# A nanobody against POP5

The target is ribonuclease P/MRP protein subunit POP5, from Asterozoa.

Target sequence: MVRIKNRYFLCELVFEDAVRRALMVGVQHLYSAVKDAVKEVHGDYGAAALAWGLNVKYLNPHTGVMLIRVRRQNQKILSTTLPFIKSVAGYPVTVRTLHISGTIRCCQKFLIKYNRRQLVVLLKQCKTKEERQQVKDSIRRCTLKPEEQEFGDGASSEDIATQS

Starting nanobody, numbered sequentially along the chain: QVQLQESGGGLVQPGGSLRLSCAASGSSVSYHDVGWYRQAPGKQREPVAISRVGGRIIYAEPVKGRFTISRDNAQNKVYLQMNSLKPEDTAVYYCWLDDFFEDYESWGQGTQVTVSS

Predicted structure:
């Protein structure tokens, strides 16, 4: 059995119109934005280099969290491209790289810690009990454990998570 | 773990057709990126066609217009229809499945395709 080495970019989409723009876009828009930016920054060389290995999962549209996978040898092509993504589905956006790892497990560990910090920040901004519950629910749904709860191409099936 | 088993290889004349089949067990192909790779003697294994979750399909340039990848979710199978076969298509063809979140790939044992007069 041959295992191909990957790199995982845990990223956050920050829209200028913050309110619910992340809910208006899907994984296909995210994939297209990344692919187009790769071609813009690195030309046909970069586009060809990522043709087979580029994959995107939209982990949580409520918080704008996504995961981008590329082959290890193409890590720098992606890392130099992400700052040049200026829009997704026509909406102005900033893509923040939160963590880069060679394993899903390390991304999962980071995301748990990140979600804990974000929960504290977001709860301080809430004015009602309903708002606080929505924030708590959104952050709990943001997980790398596979399940079929996301719109479109969100997190994958639970039946393959944490297999030993 | 997902297990993959290819079938449908064989000897065919140039211009002929073959349909490769890949039976998956252990999970549904509908949840995974799936595809076909091939390895000719003395060469590195290379991708031929990939069907991603969500419907995007990617073909290698030498096979565009001649090969078609498809899925049968009810039978949990992946197919590669190969038309207008050429001698340079001679290779062992491997079924491939990618489990994004478990960070692994599954490979079949391969099926030989030989295109010769």
């Amino acid at each position: 059995m041959v295992r191909i080495k990957n790199r995982y970019f845990l990223c956050e989409l920050v829209f200028e119109d913050a309110v619910r723009r992340a809910l208006m876009v899907g994984v296909q828009h995210l994939y297209s934005a990344v692919k187009d930016a790769v071609k813009e920054v690195h030309g046909d060389y970069g586009a060809a280099a990522l043709a087979w290995g580029l994959n995107v999962k939209y982990l949580n549209p409520h918080t704008g969290v996504m995961l981008i996978r590329v082959r290890r040898q193409n890590q720098k092509i992606l890392s130099t491209t992400l700052p040049f993504i200026k829009s997704v589905a026509g909406y102005p956006v900033t893509v923040r790289t939160l963590h880069i790892s060679g394993t899903i497990r390390c991304c999962q560990k980071f995301l748990i810690k990140y979600n804990r910090r974000q929960l504290v920040v977001l709860l301080k901004q809430c004015k009602t009990k309903e708002e606080r519950q929505q924030v708590k629910d959104s952050i709990r749904r943001c997980t790398l454990k596979p399940e079929e709860q996301e719109f479109g191409d969100g997190a994958s099936s639970e039946d393959i998570a944490t297999q030993s | 773990q997902v297990q993959l088993q290819e079938s449908g290889g064989g000897l065919v004349q140039p211009g002929g057709s073959l349909r490769l089949s890949c039976a998956a067990s252990g999970s549904s192909v509908s949840y995974h990126d799936v595809g076909w790779y091939r390895q000719a003697p003395g060469k590195q294994r290379e991708p031929v066609a990939i069907s991603r979750v969500g419907g995007r399909i990617i073909y290698a340039e030498p096979v565009k217009g001649r090969f078609t990848i498809s899925r049968d979710n009810a039978q949990n199978k992946v197919y590669l229809q190969m038309n207008s076969l050429k001698p340079e298509d001679t290779a062992v063809y491997y079924c491939w499945l990618d489990d994004f979140f478990e960070d692994y790939e599954s490979w079949g044992q391969g099926t030989q395709v030989t295109v010769s007069s």

Nothing here was measured in a lab: the structures are computed, and each effect is judged by how a predictive model rates the interface.

## CDR1 and CDR2

The first mutant changes the binder's serine 27 to asparagine, aspartate 33 to serine and arginine 52 to isoleucine. Against the starting design, our template, it is predicted to be strongly deleterious, and no reliable complex emerges. In the template, Ser27 has no lasting contact, Asp33 hydrogen-bonds to target Asn55, and Arg52 to the backbone of target Trp52 and Leu54. Serine is shorter than aspartate and isoleucine's side chain cannot hydrogen-bond, so either could matter.

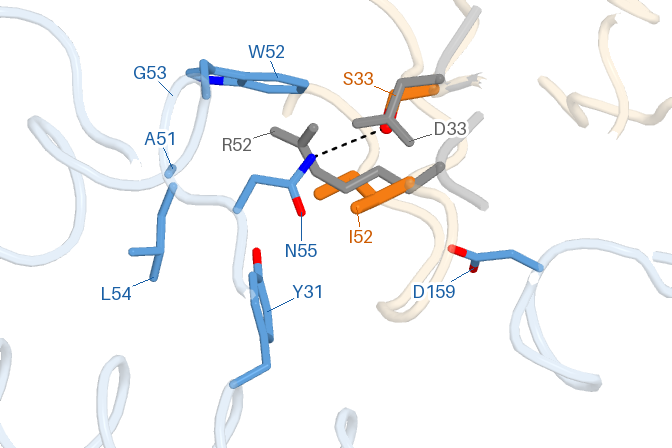
Arginine 52 to isoleucine and aspartate 33 to serine near target Trp52, Leu54 and Asn55, with old side chains gray, new ones orange and target residues blue. In every panel, a dashed line is a polar contact in that particular model; the description keeps to bonds found in a majority of the models.

## CDR3 and the target's strands

Changing aspartate 33 to threonine, aspartate 99 to asparagine and phenylalanine 100 to leucine is predicted to be severely deleterious. The binder's placement becomes uncertain. Asp99 has no regular partner, but Phe100 nestles against target Tyr8, Asn55, Lys57, Leu67 and Arg69. Leucine may fill that patch poorly, though Asp33's hydrogen bond is also at stake.

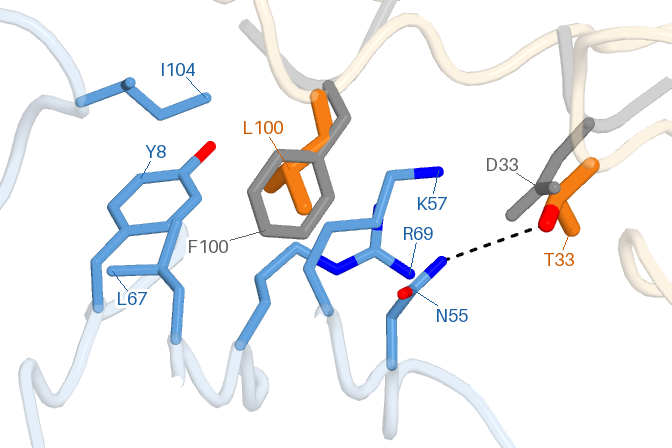
Phenylalanine 100 to leucine and aspartate 33 to threonine, with target Tyr8, Asn55, Lys57, Leu67 and Arg69.

Aspartate 98 to serine, on its own, is predicted to be highly deleterious. The template's Asp98 forms a salt bridge with target Arg69, which a short, neutral serine cannot do. Since this change alone leaves the model unable to dock the binder convincingly, the charge pair looks like an anchor.

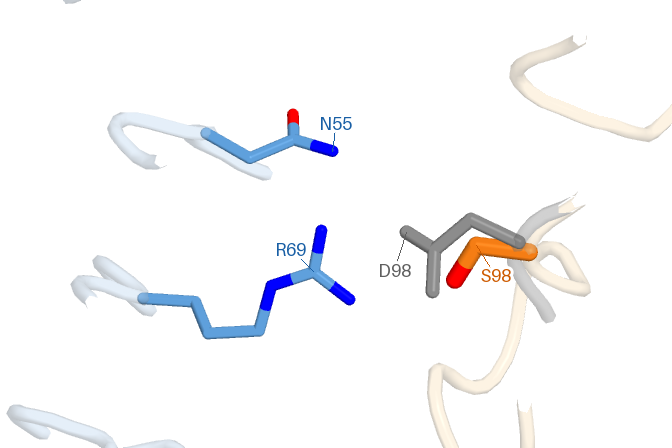
Aspartate 98 to serine, with target Asn55 and Arg69.

For phenylalanine 101 to histidine, the predicted effect is deleterious, though less drastic. Phe101 rests against target Lys57, Leu59 and Leu144, whereas histidine only grazes target Tyr58 and Ile104. The binder shifts, bringing its Phe100 against Tyr58. A smaller, more polar ring probably suits the leucines and the lysine's hydrocarbon stem less well.

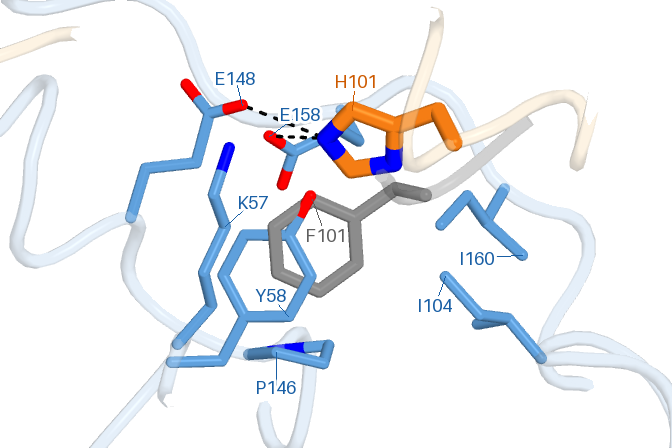
Phenylalanine 101 to histidine, with target Lys57, Tyr58 and Ile104.

## CDR2 and the CDR3 loop

Arginine 52 to tyrosine with glycine 55 to arginine is predicted to be neutral, so the template stays. The binder moves, and its Tyr52 leans on target Asn55 in place of arginine's backbone hydrogen bonds. The change also removes a positive charge from beside target Arg69, so gains and losses may cancel. Binder position 55 finds no steady partner before or after.

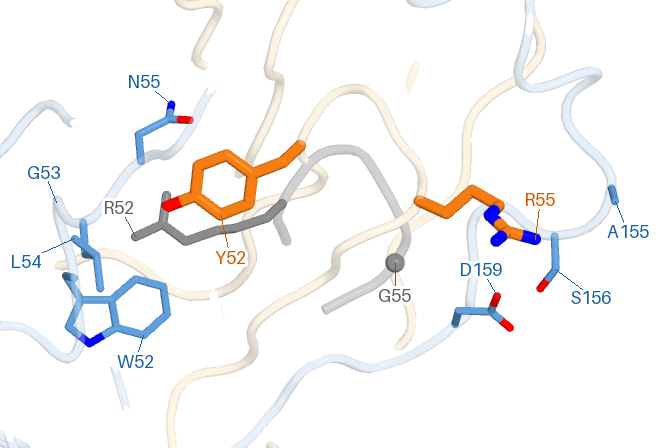
Arginine 52 to tyrosine and glycine 55 to arginine, with target Trp52, Leu54 and Asn55.

The next mutant pairs glycine 54 to alanine with glutamate 102 to proline and is predicted to be strongly deleterious, with no dependable binding mode. Contacts explain little: Gly54 has none that persist, and Glu102 just brushes target Pro146. Both changes restrict the backbone, which could distort either loop.

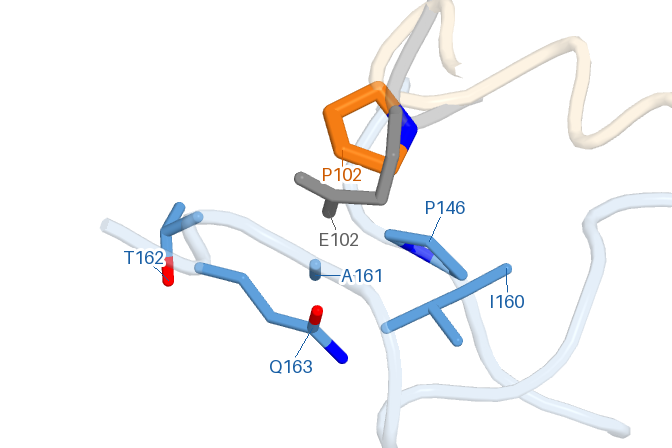
Glutamate 102 to proline, with target Pro146 and Ile160.

A large deleterious effect is predicted for phenylalanine 100 to tyrosine with glutamate 102 to threonine. The model cannot settle on a complex. Tyrosine keeps the ring but adds a hydroxyl, which might not fit where Phe100 meets target Tyr8 and Leu67. Glu102 has only its faint contact to lose, but a threonine could alter the loop's shape.

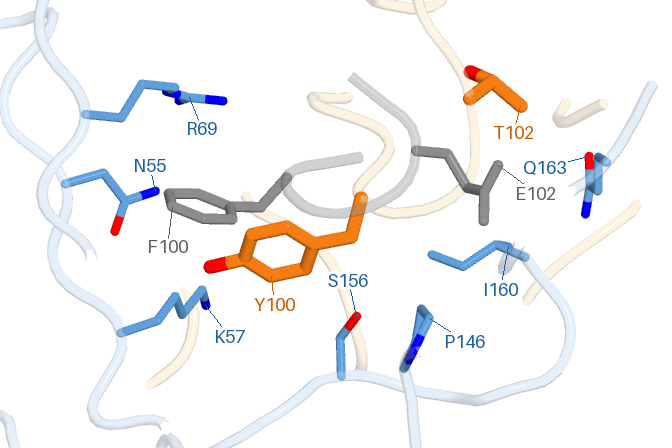
Phenylalanine 100 to tyrosine and glutamate 102 to threonine, with target Asn55, Lys57, Arg69 and Pro146.

Aspartate 99 to glycine with phenylalanine 100 to leucine is also predicted to be severely deleterious, leaving the binder's position unresolved. Both mutants carrying Leu100 fare badly, consistent with the target's strands favoring a broad, flat ring. Both also replace Asp99, however, which might support the loop without touching the target.

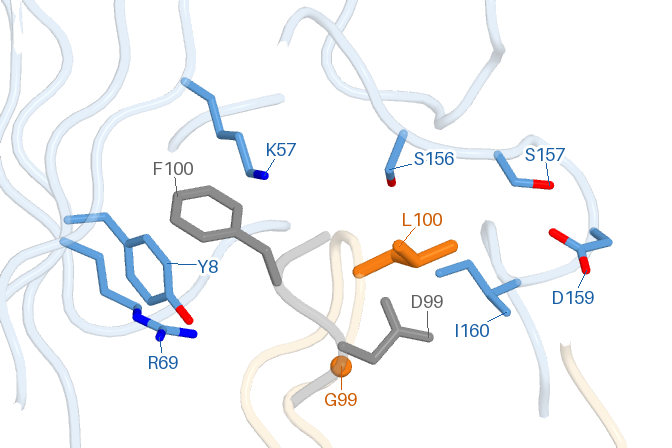
Phenylalanine 100 to leucine and aspartate 99 to glycine, with target Tyr8, Lys57 and Arg69.

## CDR1 and binder position 52

Serine 27 to methionine is predicted to be neutral, and the template is unchanged. Neither side chain engages the target consistently, so the extra hydrophobic bulk apparently has nothing to grip or disturb.

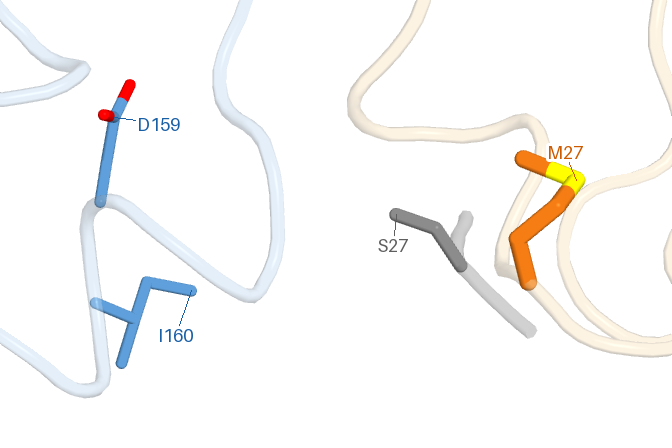
Serine 27 to methionine, with target Asp159 and Ile160.

Changing the binder's tyrosine 31 to leucine and arginine 52 to tyrosine is predicted to be beneficial, and this mutant becomes the template. Tyr52 again trades arginine's backbone bonds for contact with target Asn55, plausibly easing repulsion from target Arg69. The binder shifts, and its Phe101 loses target Leu144. Neither tyrosine nor leucine at 31 makes a stable contact. Because Tyr52 was part of a neutral mutant earlier, the gain may depend on the accompanying change in ways the contacts don't reveal.

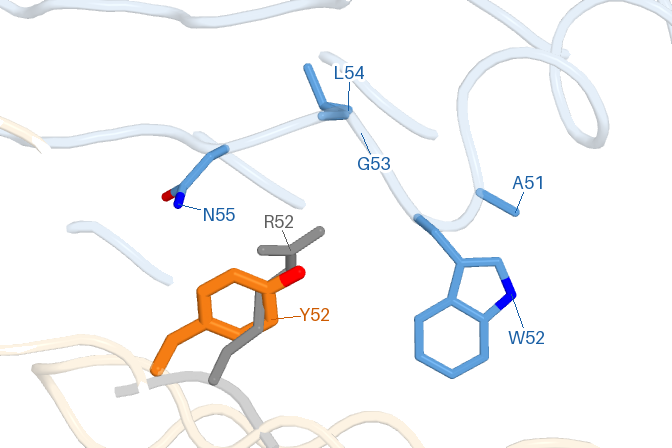
Arginine 52 to tyrosine, with target Trp52, Leu54 and Asn55.

## CDR3 around target Tyr8

The single change of aspartate 103 to glutamate is predicted to be beneficial and joins the template. Asp103 lies against target Tyr8 and hydrogen-bonds to it and to target Asn6. As the binder readjusts, Glu103 gives up Asn6, keeps Tyr8, and reaches target Thr103 and Ile104, hydrogen-bonding to the latter's backbone. The charge is the same, so the extra methylene's reach is the likely advantage.

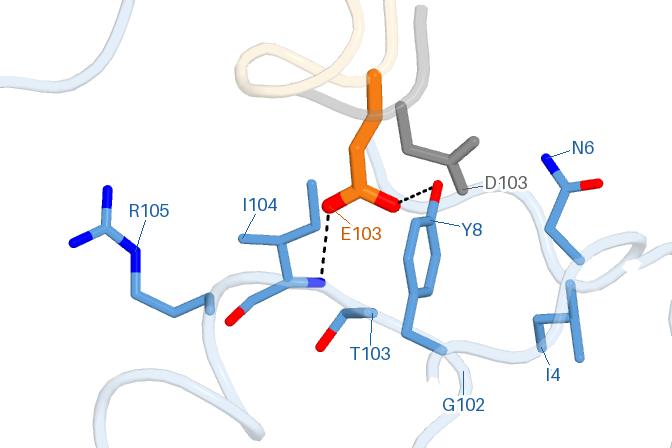
Aspartate 103 to glutamate, with target Asn6, Tyr8, Thr103 and Ile104.

Phenylalanine 100 to asparagine is predicted to be highly deleterious and yields no trustworthy complex. In this template, Phe100 touches target Ile104 as well as Tyr8, Asn55, Lys57, Leu67 and Arg69. A small polar amide probably cannot cover that surface. With nothing else changed, this is the clearest evidence that position 100 matters.

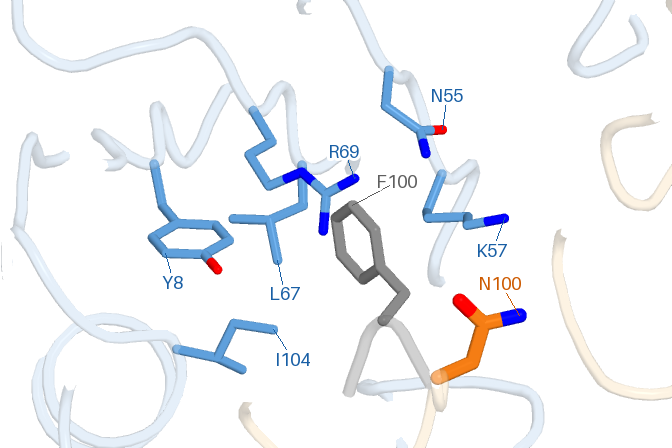
Phenylalanine 100 to asparagine, with target Tyr8, Asn55, Lys57, Leu67, Arg69 and Ile104.

## CDR2 around target Trp52

Together, valine 53 to isoleucine, isoleucine 58 to glutamine and glutamate 102 to arginine are predicted to be beneficial, and all three enter the template. The binder's position shifts. Gln58 keeps isoleucine's contact with target Trp52, and its amide adds a hydrogen bond to the backbone of target Ala51. Binder residue 53 skims target Lys57 before and after, while residue 102 has no lasting contact in either form. The new bond is an appealing explanation, but no mutant isolates it.

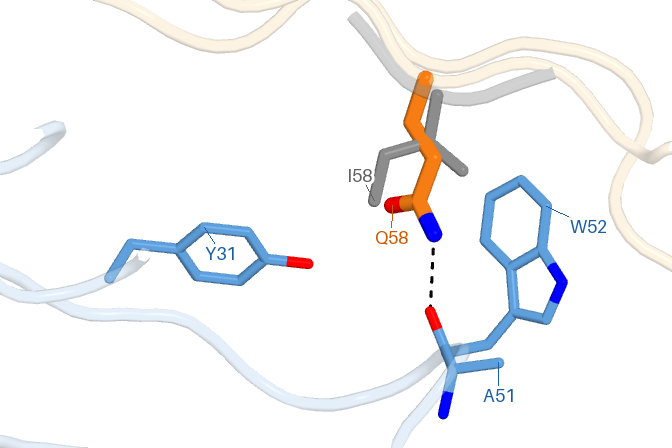
Isoleucine 58 to glutamine, with target Tyr31, Ala51 and Trp52.

## Facing target Arg69

Aspartate 98 to glycine is predicted to be strongly deleterious. Without a side chain there, the salt bridge to target Arg69 cannot form, and the model finds no convincing arrangement. Glycine may also loosen the loop, but the similar result with serine points to the missing carboxylate.

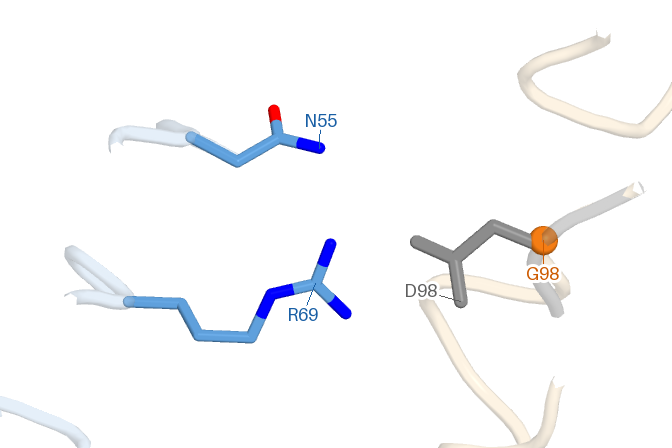
Aspartate 98 to glycine, with target Asn55 and Arg69.

With aspartate 98 to phenylalanine and phenylalanine 101 to tyrosine, the predicted effect is severely deleterious and the docking unreliable. A ring can stack against arginine, but it offers target Arg69 no opposite charge. Losing Asp98 could account for the result, so we learn little about whether tyrosine can take Phe101's place against target Lys57 and Leu59.

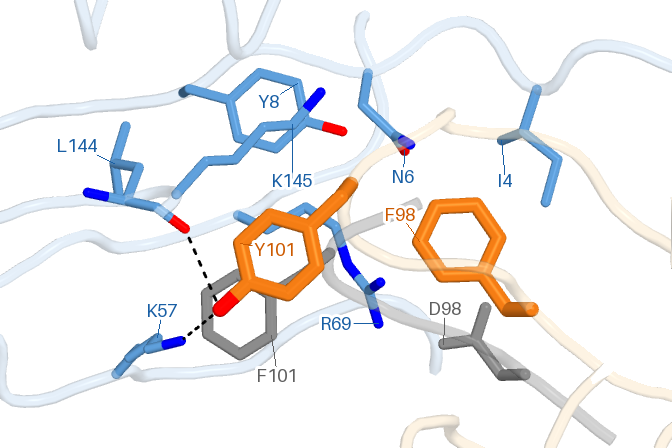
Phenylalanine 101 to tyrosine and aspartate 98 to phenylalanine, with target Lys57, Arg69 and Leu144.

A mutant combining tyrosine 52 to phenylalanine, glycine 54 to lysine and aspartate 98 to asparagine is predicted to be highly deleterious, again without a credible complex. Asparagine keeps aspartate's shape but lacks the charge to pair with target Arg69, making it the leading suspect. Yet the ring beside target Asn55 also loses its hydroxyl, and a long lysine replaces a glycine that lightly touches target Gln28.

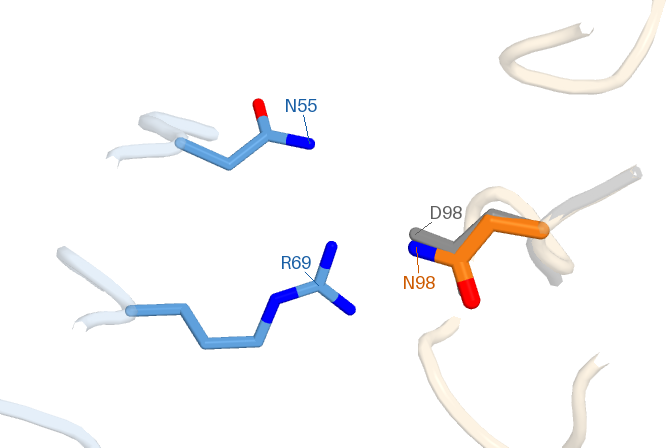
Aspartate 98 to asparagine, with target Asn55 and Arg69.

## What POP5 wants from a binder

The best design carries Leu31, Tyr52, Ile53, Gln58, Arg102 and Glu103. It is predicted to be far better than the start, with a confidently modelled interface.

Final sequence: QVQLQESGGGLVQPGGSLRLSCAASGSSVSLHDVGWYRQAPGKQREPVAISYIGGRIQYAEPVKGRFTISRDNAQNKVYLQMNSLKPEDTAVYYCWLDDFFREYESWGQGTQVTVSS

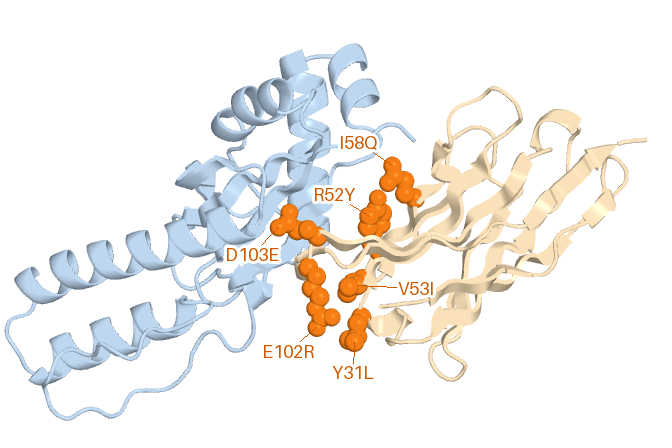
The whole final complex, with the target pale blue, the binder pale orange and side chains that differ from the start as orange spheres.

The predictions favor a CDR3 that brings both acids and aromatic rings to the target's strands. Asp98 supplies the negative charge opposite target Arg69. Phe100 covers the patch around target Tyr8 and Leu67, and Phe101 lies against target Lys57 and Leu59. At binder position 103, glutamate is favored over aspartate, apparently because it reaches the backbone of target Ile104.

Around this core, the modelled binder uses Asp33 to hydrogen-bond with target Asn55 and form a salt bridge with target Lys57, and Arg56 to hydrogen-bond with target Tyr31. The binder's Pro47 and Ile50 give target Trp52 nonpolar neighbors. Tyr52 beside target Asn55 and Gln58 beside target Ala51 look suitable, though each arrived with other changes.

The predictions argue most clearly against an uncharged residue at binder position 98 and against smaller, polar replacements for Phe100 or Phe101. Mutants altering Asp33, Gly54 or Asp99 also fare badly, but those changes were never tested alone, so they call for caution without being ruled out.